Designing an antibody against a Nocardia PemK/MazF family toxin

The site on this type II toxin-antitoxin system toxin poses a mixed chemical problem. Its strands present aromatic and aliphatic side chains beside charged ones, while neighbouring loops containing glycine and proline expose backbone. An antibody Fv must cover the greasy parts and still satisfy the polar groups it buries. All structures and binding effects here are computed predictions and may be mistaken.

Target sequence: MRQGELWMAASSLFGQERRVVLLDADAVVQQNPLLVVALVHPGDEVPAAHRLLSVPIPGTPHVIALYDITIYRRTSLVTYEGVIGGETLEQVKVGMRARFDL

Starting design: VH: QVQLQQPGAELVKPGASVKLSCKASGYTSDQYQTHWVKQRPGRGLEWIGRIFPENGRTKYNEKFKSKATLTVDKPSSTAYMQLSSLTSEDSAVYYCARSETLSFGYFEYWGQGTTLTVSS VL: QAVVTQESALTTSPGETVTLTCRSSTGAVTKGHYANWVQEKPDHLFTGLIGGTSSRVPGVPARFSGSLIGDKAALTITGAQTEDEAIYFCALWFNSIAVFGGGTKLTVL

Predicted complex (target, then binder):
Amino acid sequence: MRQGELWMAASSLFGQERRVVLLDADAVVQQNPLLVVALVHPGDEVPAAHRLLSVPIPGTPHVIALYDITIYRRTSLVTYEGVIGGETLEQVKVGMRARFDL
Amino acid sequence: QVQLQQPGAELVKPGASVKLSCKASGYTSDQYQTHWVKQRPGRGLEWIGRIFPENGRTKYNEKFKSKATLTVDKPSSTAYMQLSSLTSEDSAVYYCARSETLSFGYFEYWGQGTTLTVSS
Amino acid sequence: QAVVTQESALTTSPGETVTLTCRSSTGAVTKGHYANWVQEKPDHLFTGLIGGTSSRVPGVPARFSGSLIGDKAALTITGAQTEDEAIYFCALWFNSIAVFGGGTKLTVL
């Protein structure tokens, strides 16, 4: 498990699994039972106020929503869905810097 | 151009196991998923499962979870599906299909299928 | 288990626009189902056309487009050609599980 991996995350609150991207650095992902993630949403569902915090996933109509960040238990990540490419991960890092004014 | 090579046919006895292969060539990335699909005449297509070659992680359709085992041999760029405890219901054409890792279920490239015949 | 339903057969003519649909037994098809469209031609020749509802696989002709229409996923062929005569399967993702429809046989006369 490492930064930029896509997972299906289970939640008892929603009844449906949600697709997420791991945001934490690799060392944190490997050690911490609680993981910071961004949700994956359709690009046409992005509110206008949040366009700067959305990162397109190439070849899909979907975005990594840096405006929709939450925490999942490691054990709630139930199905591996792949890993985002290096260029997409760089855009995620740029968006996170902008979000937190770093 | 990506090409997926499958044997044309396999003949096996009931109760046996078989290991079907899917060899990729013309590939420019090691970031992909291999899917397996069953086709019987008049029954359409059934998704069996998929595997990521970089870490061997799998997902199965629950219907096939006790029937199929997916593996990869990364040095040979070959994906395998083992089918166990074969019956006549397992006689079908089996396809491998491939998608890029970031593909949310794209079935971009297909093998031509292996016709499996389970005969006593 | 979800059931995915398609028209059994459709007939069109060269140059016409035809729309194939894909329905889910669980309710409306959304972008979260990542609808896929795959073409089968004779001798088990499968070609991916559309994924993620509307994203065309590279190299697929522009006459093929994917969308949501009402509660269904749709494949539209704008200006059908005789070589488009084939069986078209849709697949919908329910979480990490794909379910195929029964396929639509498209005849181009």

Heavy and light chain residues carry the prefixes H: and L:, and unprefixed residues belong to the target. Numbering is sequential along each chain. Each variant is made from, and compared with, the best design so far.

Q: In CDR-H3, H:Leu102 packs against Leu6, Ile57, Val83 and Ile84. In CDR-L1, L:Lys31 touches Pro42 and forms a salt bridge with Asp44. What does H:L102E/L:K31T do?

A: It outperforms the start in silico, and both substitutions are carried forward. H:Glu102 lies against Pro58 and Ile84 and hydrogen bonds to Thr88 and the Gly85 backbone, while L:Thr31 rests on Pro61. Polar anchoring may repay the lost hydrophobic contact, but neither substitution can be credited alone.

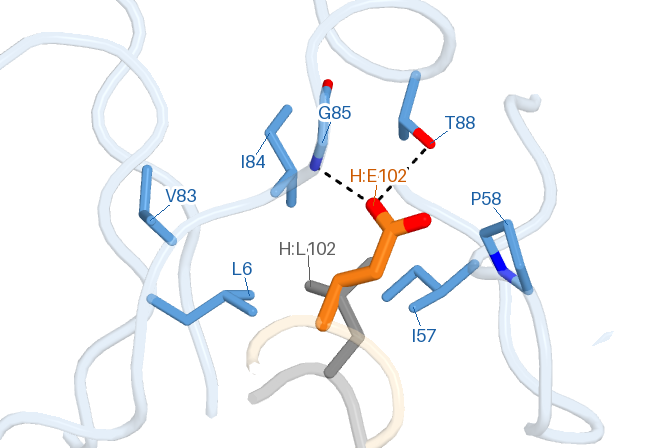
H:L102E near target Ile84, Gly85 and Thr88, with the old side chain gray, the new one orange and target residues blue. Only one of the repeated predictions is pictured each time, with dashes for its possible hydrogen bonds; the discussion ignores those that don't recur across predictions.

Q: H:Phe52, in CDR-H2, lies across Tyr80, Glu81 and Gly82. How does H:F52T fare?

A: It is predicted to be severely damaging. Threonine reaches only Tyr80, and new polar contacts elsewhere do not compensate. A broad ring probably covers this strand in a way that a short, branched side chain cannot.

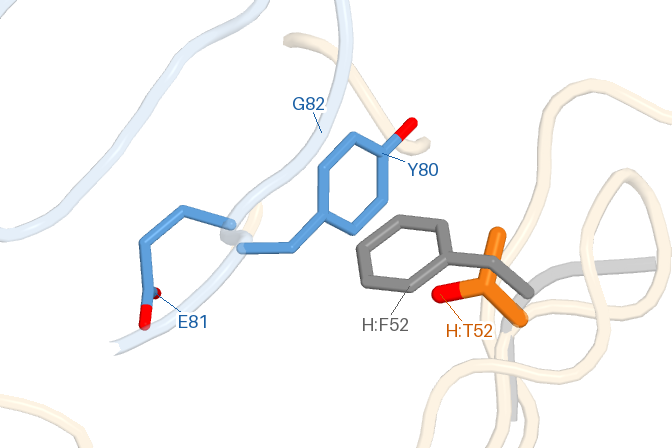
H:F52T beside target Tyr80, Glu81 and Gly82.

Q: L:Gly52, in CDR-L2, grazes Gly59 and Pro61, and L:Asn95, in CDR-L3, packs against Met8. What follows from L:G52A/L:N95A?

A: The pair is predicted to be tolerated, with no real gain, and is not kept. L:Ala52 meets Thr60, while L:Ala95 only brushes the target. Either both changes matter little or their effects cancel.

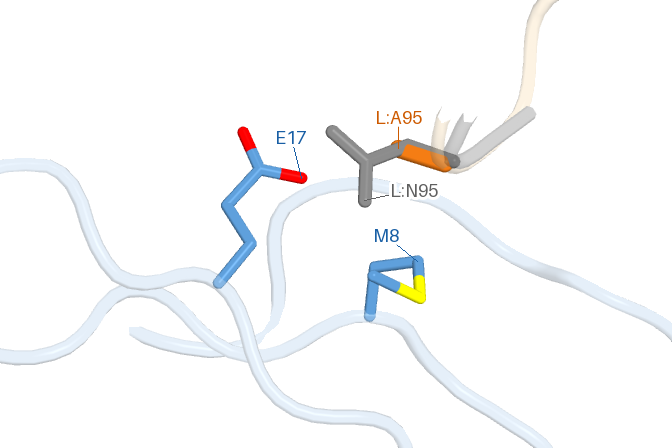
L:N95A beside target Met8 and Glu17.

Q: What if L:Gly52, hardly touching Gly59 and Pro61, takes a larger hydrophobic side chain through L:G52L?

A: The variant is expected to be a weaker binder. Leucine packs against Thr60, but H:Thr101 loses Gly82 and Val83, and H:Glu102 loses Pro58. The added bulk may shift how CDR-H3 sits.

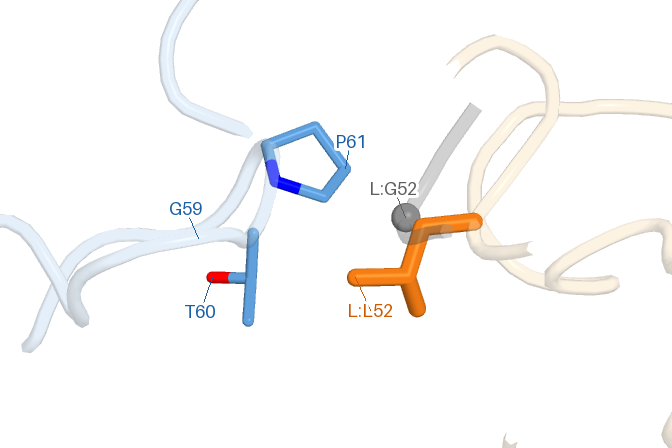
L:G52L beside target Gly59, Thr60 and Pro61.

Q: L:Gly32, in CDR-L1, makes only glancing contact with His62. What is the effect of L:G32D?

A: It is predicted to be advantageous and joins the best design so far. Aspartate itself scarcely touches His62, but L:Thr31 gains a hydrogen bond to that residue, and H:Glu54 forms a salt bridge with Arg2. Direct contact does not explain the gain, which may come from a change in loop shape or local charge.

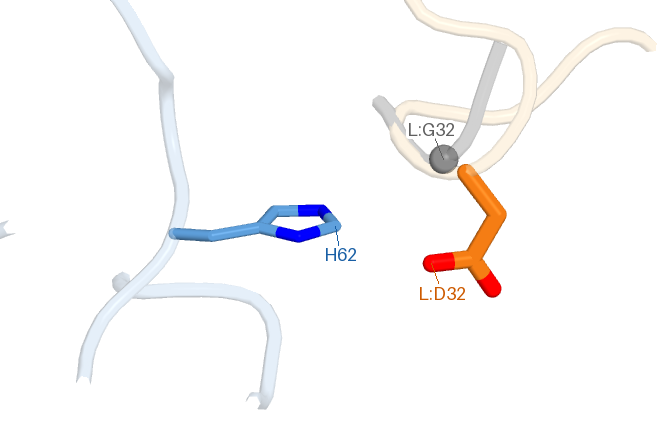
L:G32D near target His62.

Q: H:Phe104, in CDR-H3, rests against Leu6 and Arg19. What happens when H:F104G removes its side chain?

A: This variant underperforms in silico. Glycine has no lasting contact with the target. The ring probably supplies useful cover for the leucine and arginine side chains, and glycine may also loosen the loop.

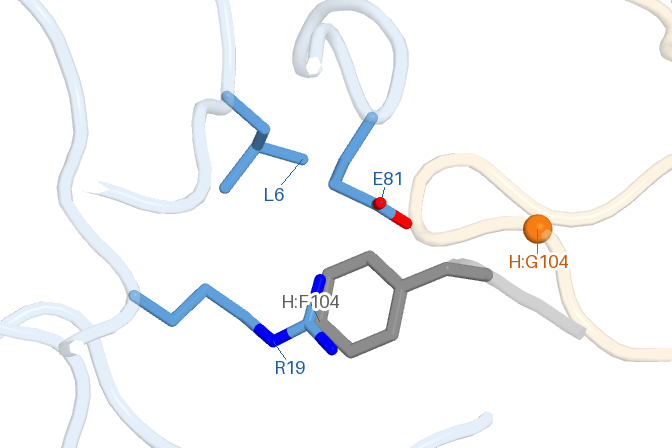
H:F104G near target Leu6, Arg19 and Glu81.

Q: In CDR-H2, H:Arg50 hydrogen bonds to the Tyr80 backbone and pairs with Glu81, while H:Arg57 packs against Trp7 and Tyr80. How does the hydrophobic exchange H:R50F/H:R57L turn out?

A: A much weaker binder is expected, and no reliable bound arrangement emerges. Phenylalanine can supply neither the charge nor the side-chain hydrogen bond of H:Arg50. That is a plausible cause, though losing H:Arg57 may contribute too.

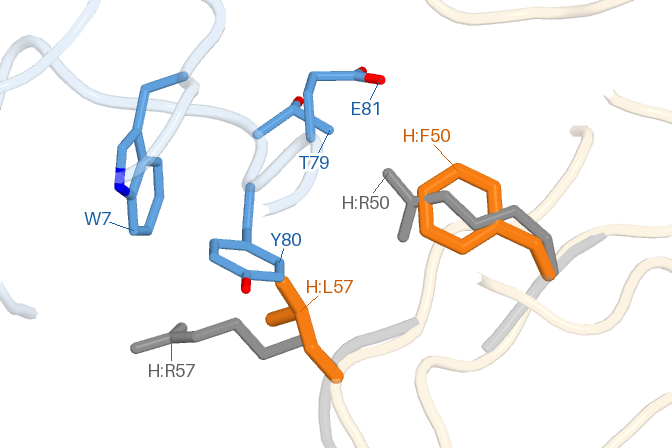
H:R50F/H:R57L overlaid on the earlier pose, with target Trp7, Tyr80 and Glu81.

Q: H:Ser103, in CDR-H3, sits just within reach of Pro58 and Gly59. Does H:S103A change anything?

A: The prediction is essentially unchanged, so serine stays. Alanine packs against Gly59, and L:Asn95 loses contact with Glu17. The hydroxyl appears dispensable in this design.

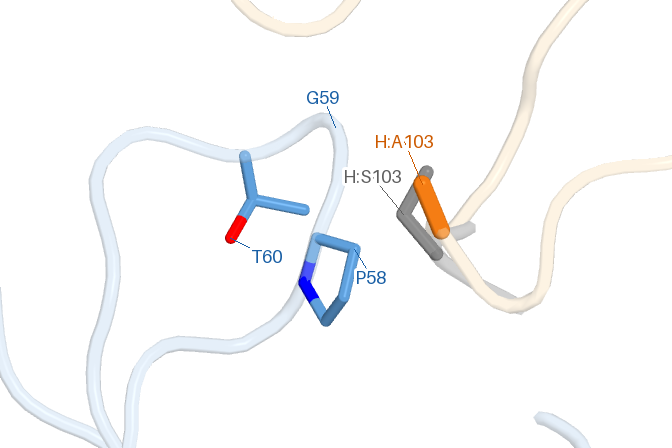
H:S103A beside target Pro58, Gly59 and Thr60.

Q: H:Lys59, in CDR-H2, leans on Thr79, and H:Ser103 skims Pro58 and Gly59. What comes of H:K59R/H:S103V?

A: Together they are predicted to be damaging. Valine contacts Gly59, but arginine largely withdraws from Thr79, and the salt bridge from H:Arg50 to Glu81 disappears. Either larger side chain could be disturbing the fit.

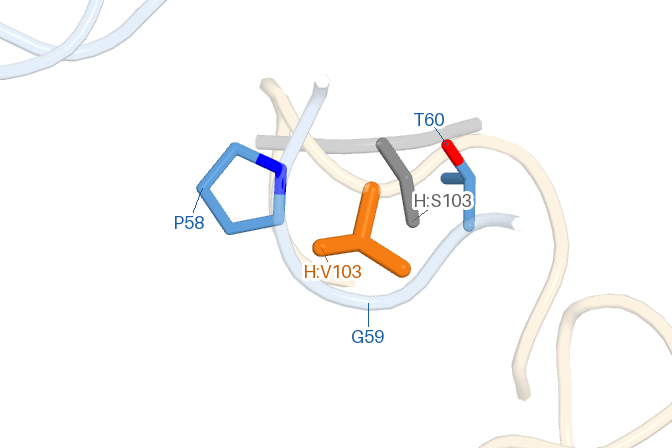
H:S103V beside target Pro58, Gly59 and Thr60.

Q: L:Gly52 still has only faint contact with Gly59 and Pro61. How does a polar ring fare there, in L:G52H?

A: It underperforms in silico. Histidine packs against Thr60 and Pro61, but L:Thr31 loses Pro61 and its bond to His62, and L:Tyr34 loses Thr60. As with leucine, a large side chain seems to win its contacts at the expense of other binder residues.

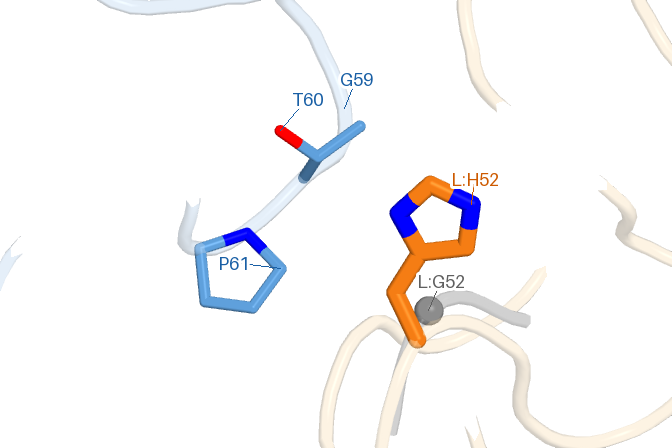
L:G52H beside target Gly59, Thr60 and Pro61.

Q: With L:Asp32 now present, H:Phe52 still spans Tyr80, Glu81 and Gly82. What does H:F52T do in this setting?

A: It is expected to be a weaker binder, though the penalty is less severe than before. Threonine again touches only Tyr80. The heavy chain gains hydrogen bonds to the target backbone while the light chain loses packing, suggesting that the ring helps position the whole Fv.

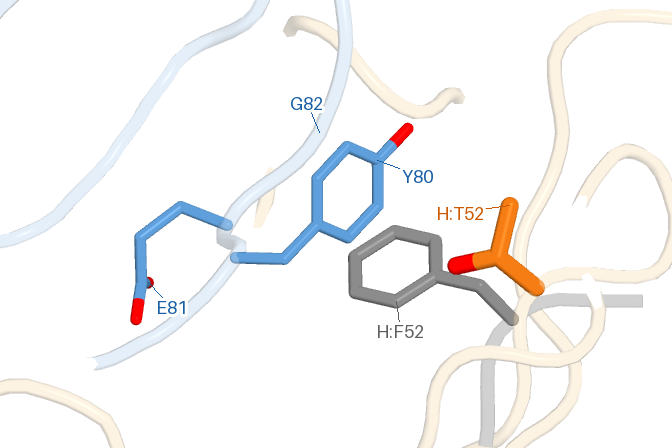
H:F52T with target Tyr80, Glu81 and Gly82.

Q: Near H:Phe52 and its contacts with Tyr80, Glu81 and Gly82, H:Glu54 pairs with Arg2. What results from H:F52S/H:E54W?

A: The pair is predicted to be highly damaging, and the model cannot place the Fv with confidence. Shrinking H:Phe52 fits the earlier losses, and tryptophan nearby apparently cannot stand in for it. The cost of removing the acid cannot be separated out.

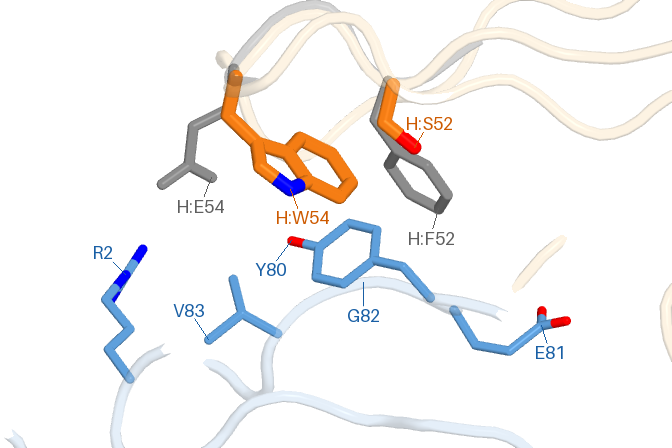
H:F52S/H:E54W overlaid on the earlier pose, with target Arg2, Tyr80, Glu81 and Gly82.

Q: H:Arg50 holds Glu81 and the Tyr80 backbone, and H:Phe104 covers Leu6 and Arg19. How does H:R50D/H:F104Y compare?

A: It underperforms badly in silico, with no dependable pose. Aspartate would put a negative charge near Glu81, replacing attraction with repulsion. This is a likely cause, although the tyrosine may add to the harm.

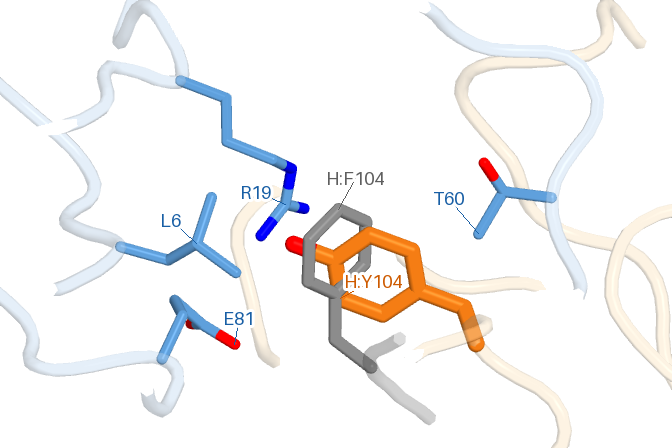
H:F104Y overlaid on the earlier pose, with target Leu6, Arg19 and Glu81.

Q: H:Phe104 contacts Leu6 and Arg19, while L:Gly52 lies at the fringe of Gly59 and Pro61. What about H:F104Y/L:G52D?

A: Weaker binding is expected. Tyrosine keeps Arg19 but loses Leu6. Aspartate packs against Pro61 and hydrogen bonds to His62, while L:Thr31 loses both of those partners. The new light chain contacts may merely displace existing ones, though either substitution could be responsible.

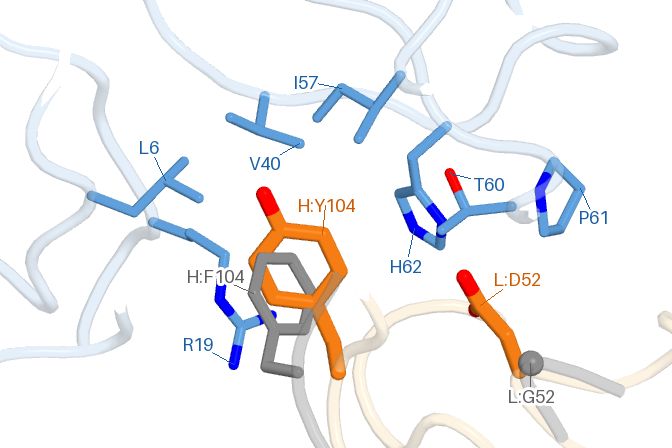
H:F104Y/L:G52D with target Leu6, Arg19, Pro61 and His62.

Q: Starting again from H:Phe104 on Leu6 and Arg19, and L:Gly52 near Gly59 and Pro61, what does H:F104Y/L:G52R do?

A: This combination is predicted to be strongly damaging. Tyrosine hydrogen bonds to Arg19 and touches Glu81, again leaving Leu6. Arginine bonds to the Gly59 backbone and packs against Gly59 and Thr60, which L:Ser55 and L:Tyr34 respectively stop packing against. Since the preceding variant shares the tyrosine, arginine appears less suitable than aspartate here, perhaps because of its length or charge.

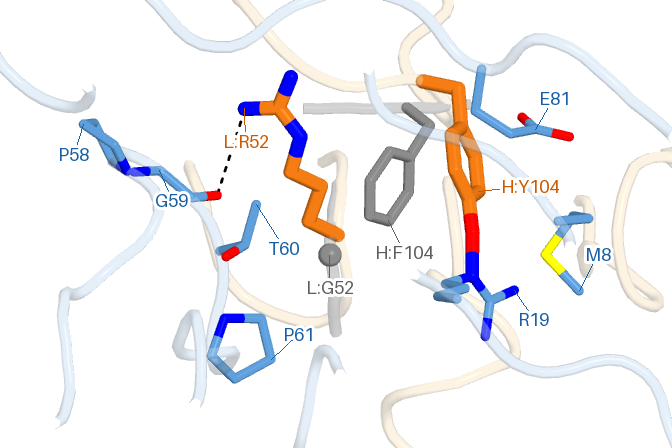
H:F104Y/L:G52R with target Arg19, Gly59, Thr60 and Glu81.

Q: H:Glu102 packs against Pro58 and Ile84 and bonds to Gly85 and Thr88. In CDR-L1, L:Tyr34 hydrogen bonds to Arg19 and His62 and packs against both, as well as Thr60. What is the outcome of H:E102Q/L:Y34V?

A: The variant underperforms in silico. Glutamine preserves the glutamate's contacts and adds Ile57, whereas valine only brushes His62. Losing the tyrosine's ring and hydroxyl is the likelier cause, but the lost charge may also matter.

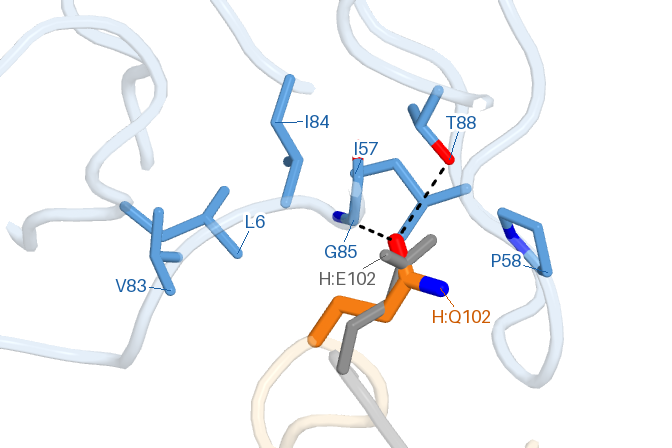
H:E102Q with target Ile57, Pro58, Ile84, Gly85 and Thr88.

Q: H:Phe104 lies on Leu6 and Arg19, and L:Ser55, in CDR-L2, packs against Gly59 and bonds to its backbone. What happens with the acidic pair H:F104D/L:S55E?

A: It is expected to be a far weaker binder, and its placement on the target is unresolved. Aspartate might pair with Arg19, but it suits Leu6 poorly, and glutamate may be too long to replace serine against the loop. Their separate effects are unknown.

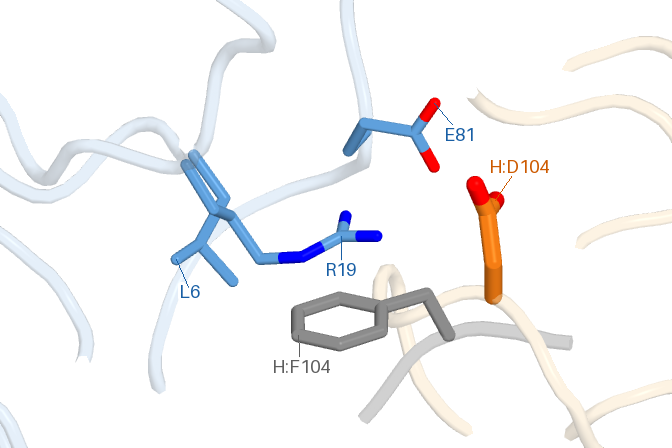
H:F104D overlaid on the earlier pose, with target Leu6, Arg19 and Glu81.

The best design overall carries H:L102E/L:K31T/L:G32D. It outperforms the start in silico, and its interface is predicted with moderate confidence.

Final design: VH: QVQLQQPGAELVKPGASVKLSCKASGYTSDQYQTHWVKQRPGRGLEWIGRIFPENGRTKYNEKFKSKATLTVDKPSSTAYMQLSSLTSEDSAVYYCARSETESFGYFEYWGQGTTLTVSS VL: QAVVTQESALTTSPGETVTLTCRSSTGAVTTDHYANWVQEKPDHLFTGLIGGTSSRVPGVPARFSGSLIGDKAALTITGAQTEDEAIYFCALWFNSIAVFGGGTKLTVL

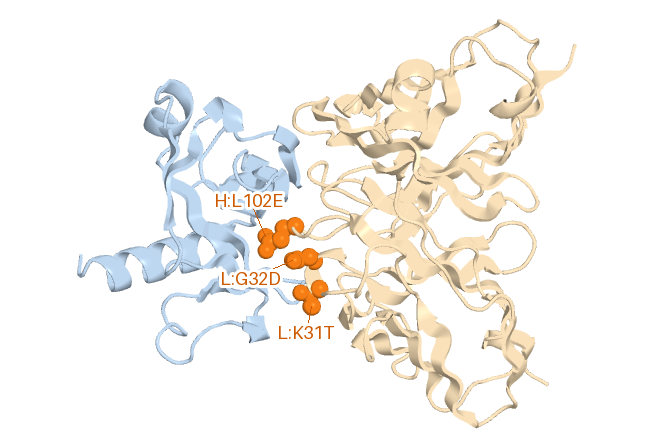
The final complex, with the target pale blue, the binder pale orange and side chains that differ from the start as orange spheres.

Along the target strand around Tyr80 and Glu81, the predictions favor a broad aromatic ring at H:52 and a positive hydrogen bond donor at H:50. The evidence for H:Phe52 is direct, whereas H:Arg50 is only ever replaced alongside another residue. Around Arg19 they favor H:Phe104, which also covers Leu6, and probably L:Tyr34, whose ring and hydroxyl link Arg19 with His62.

Toward the edges, the favored design uses polar side chains: H:Glu102 reaching Gly85 and Thr88, L:Thr31 beside Pro61 and His62, and L:Asp32, whose predicted benefit seems indirect. Facing the loop from Pro58 to Pro61, small residues look safest, with glycine or alanine at L:52 and serine or alanine at H:103.

The predictions argue against shrinking the aromatic residues, removing or reversing the charge opposite Glu81, and adding bulk at L:52. A new contact is worth little on this target if it displaces one that another binder residue already makes.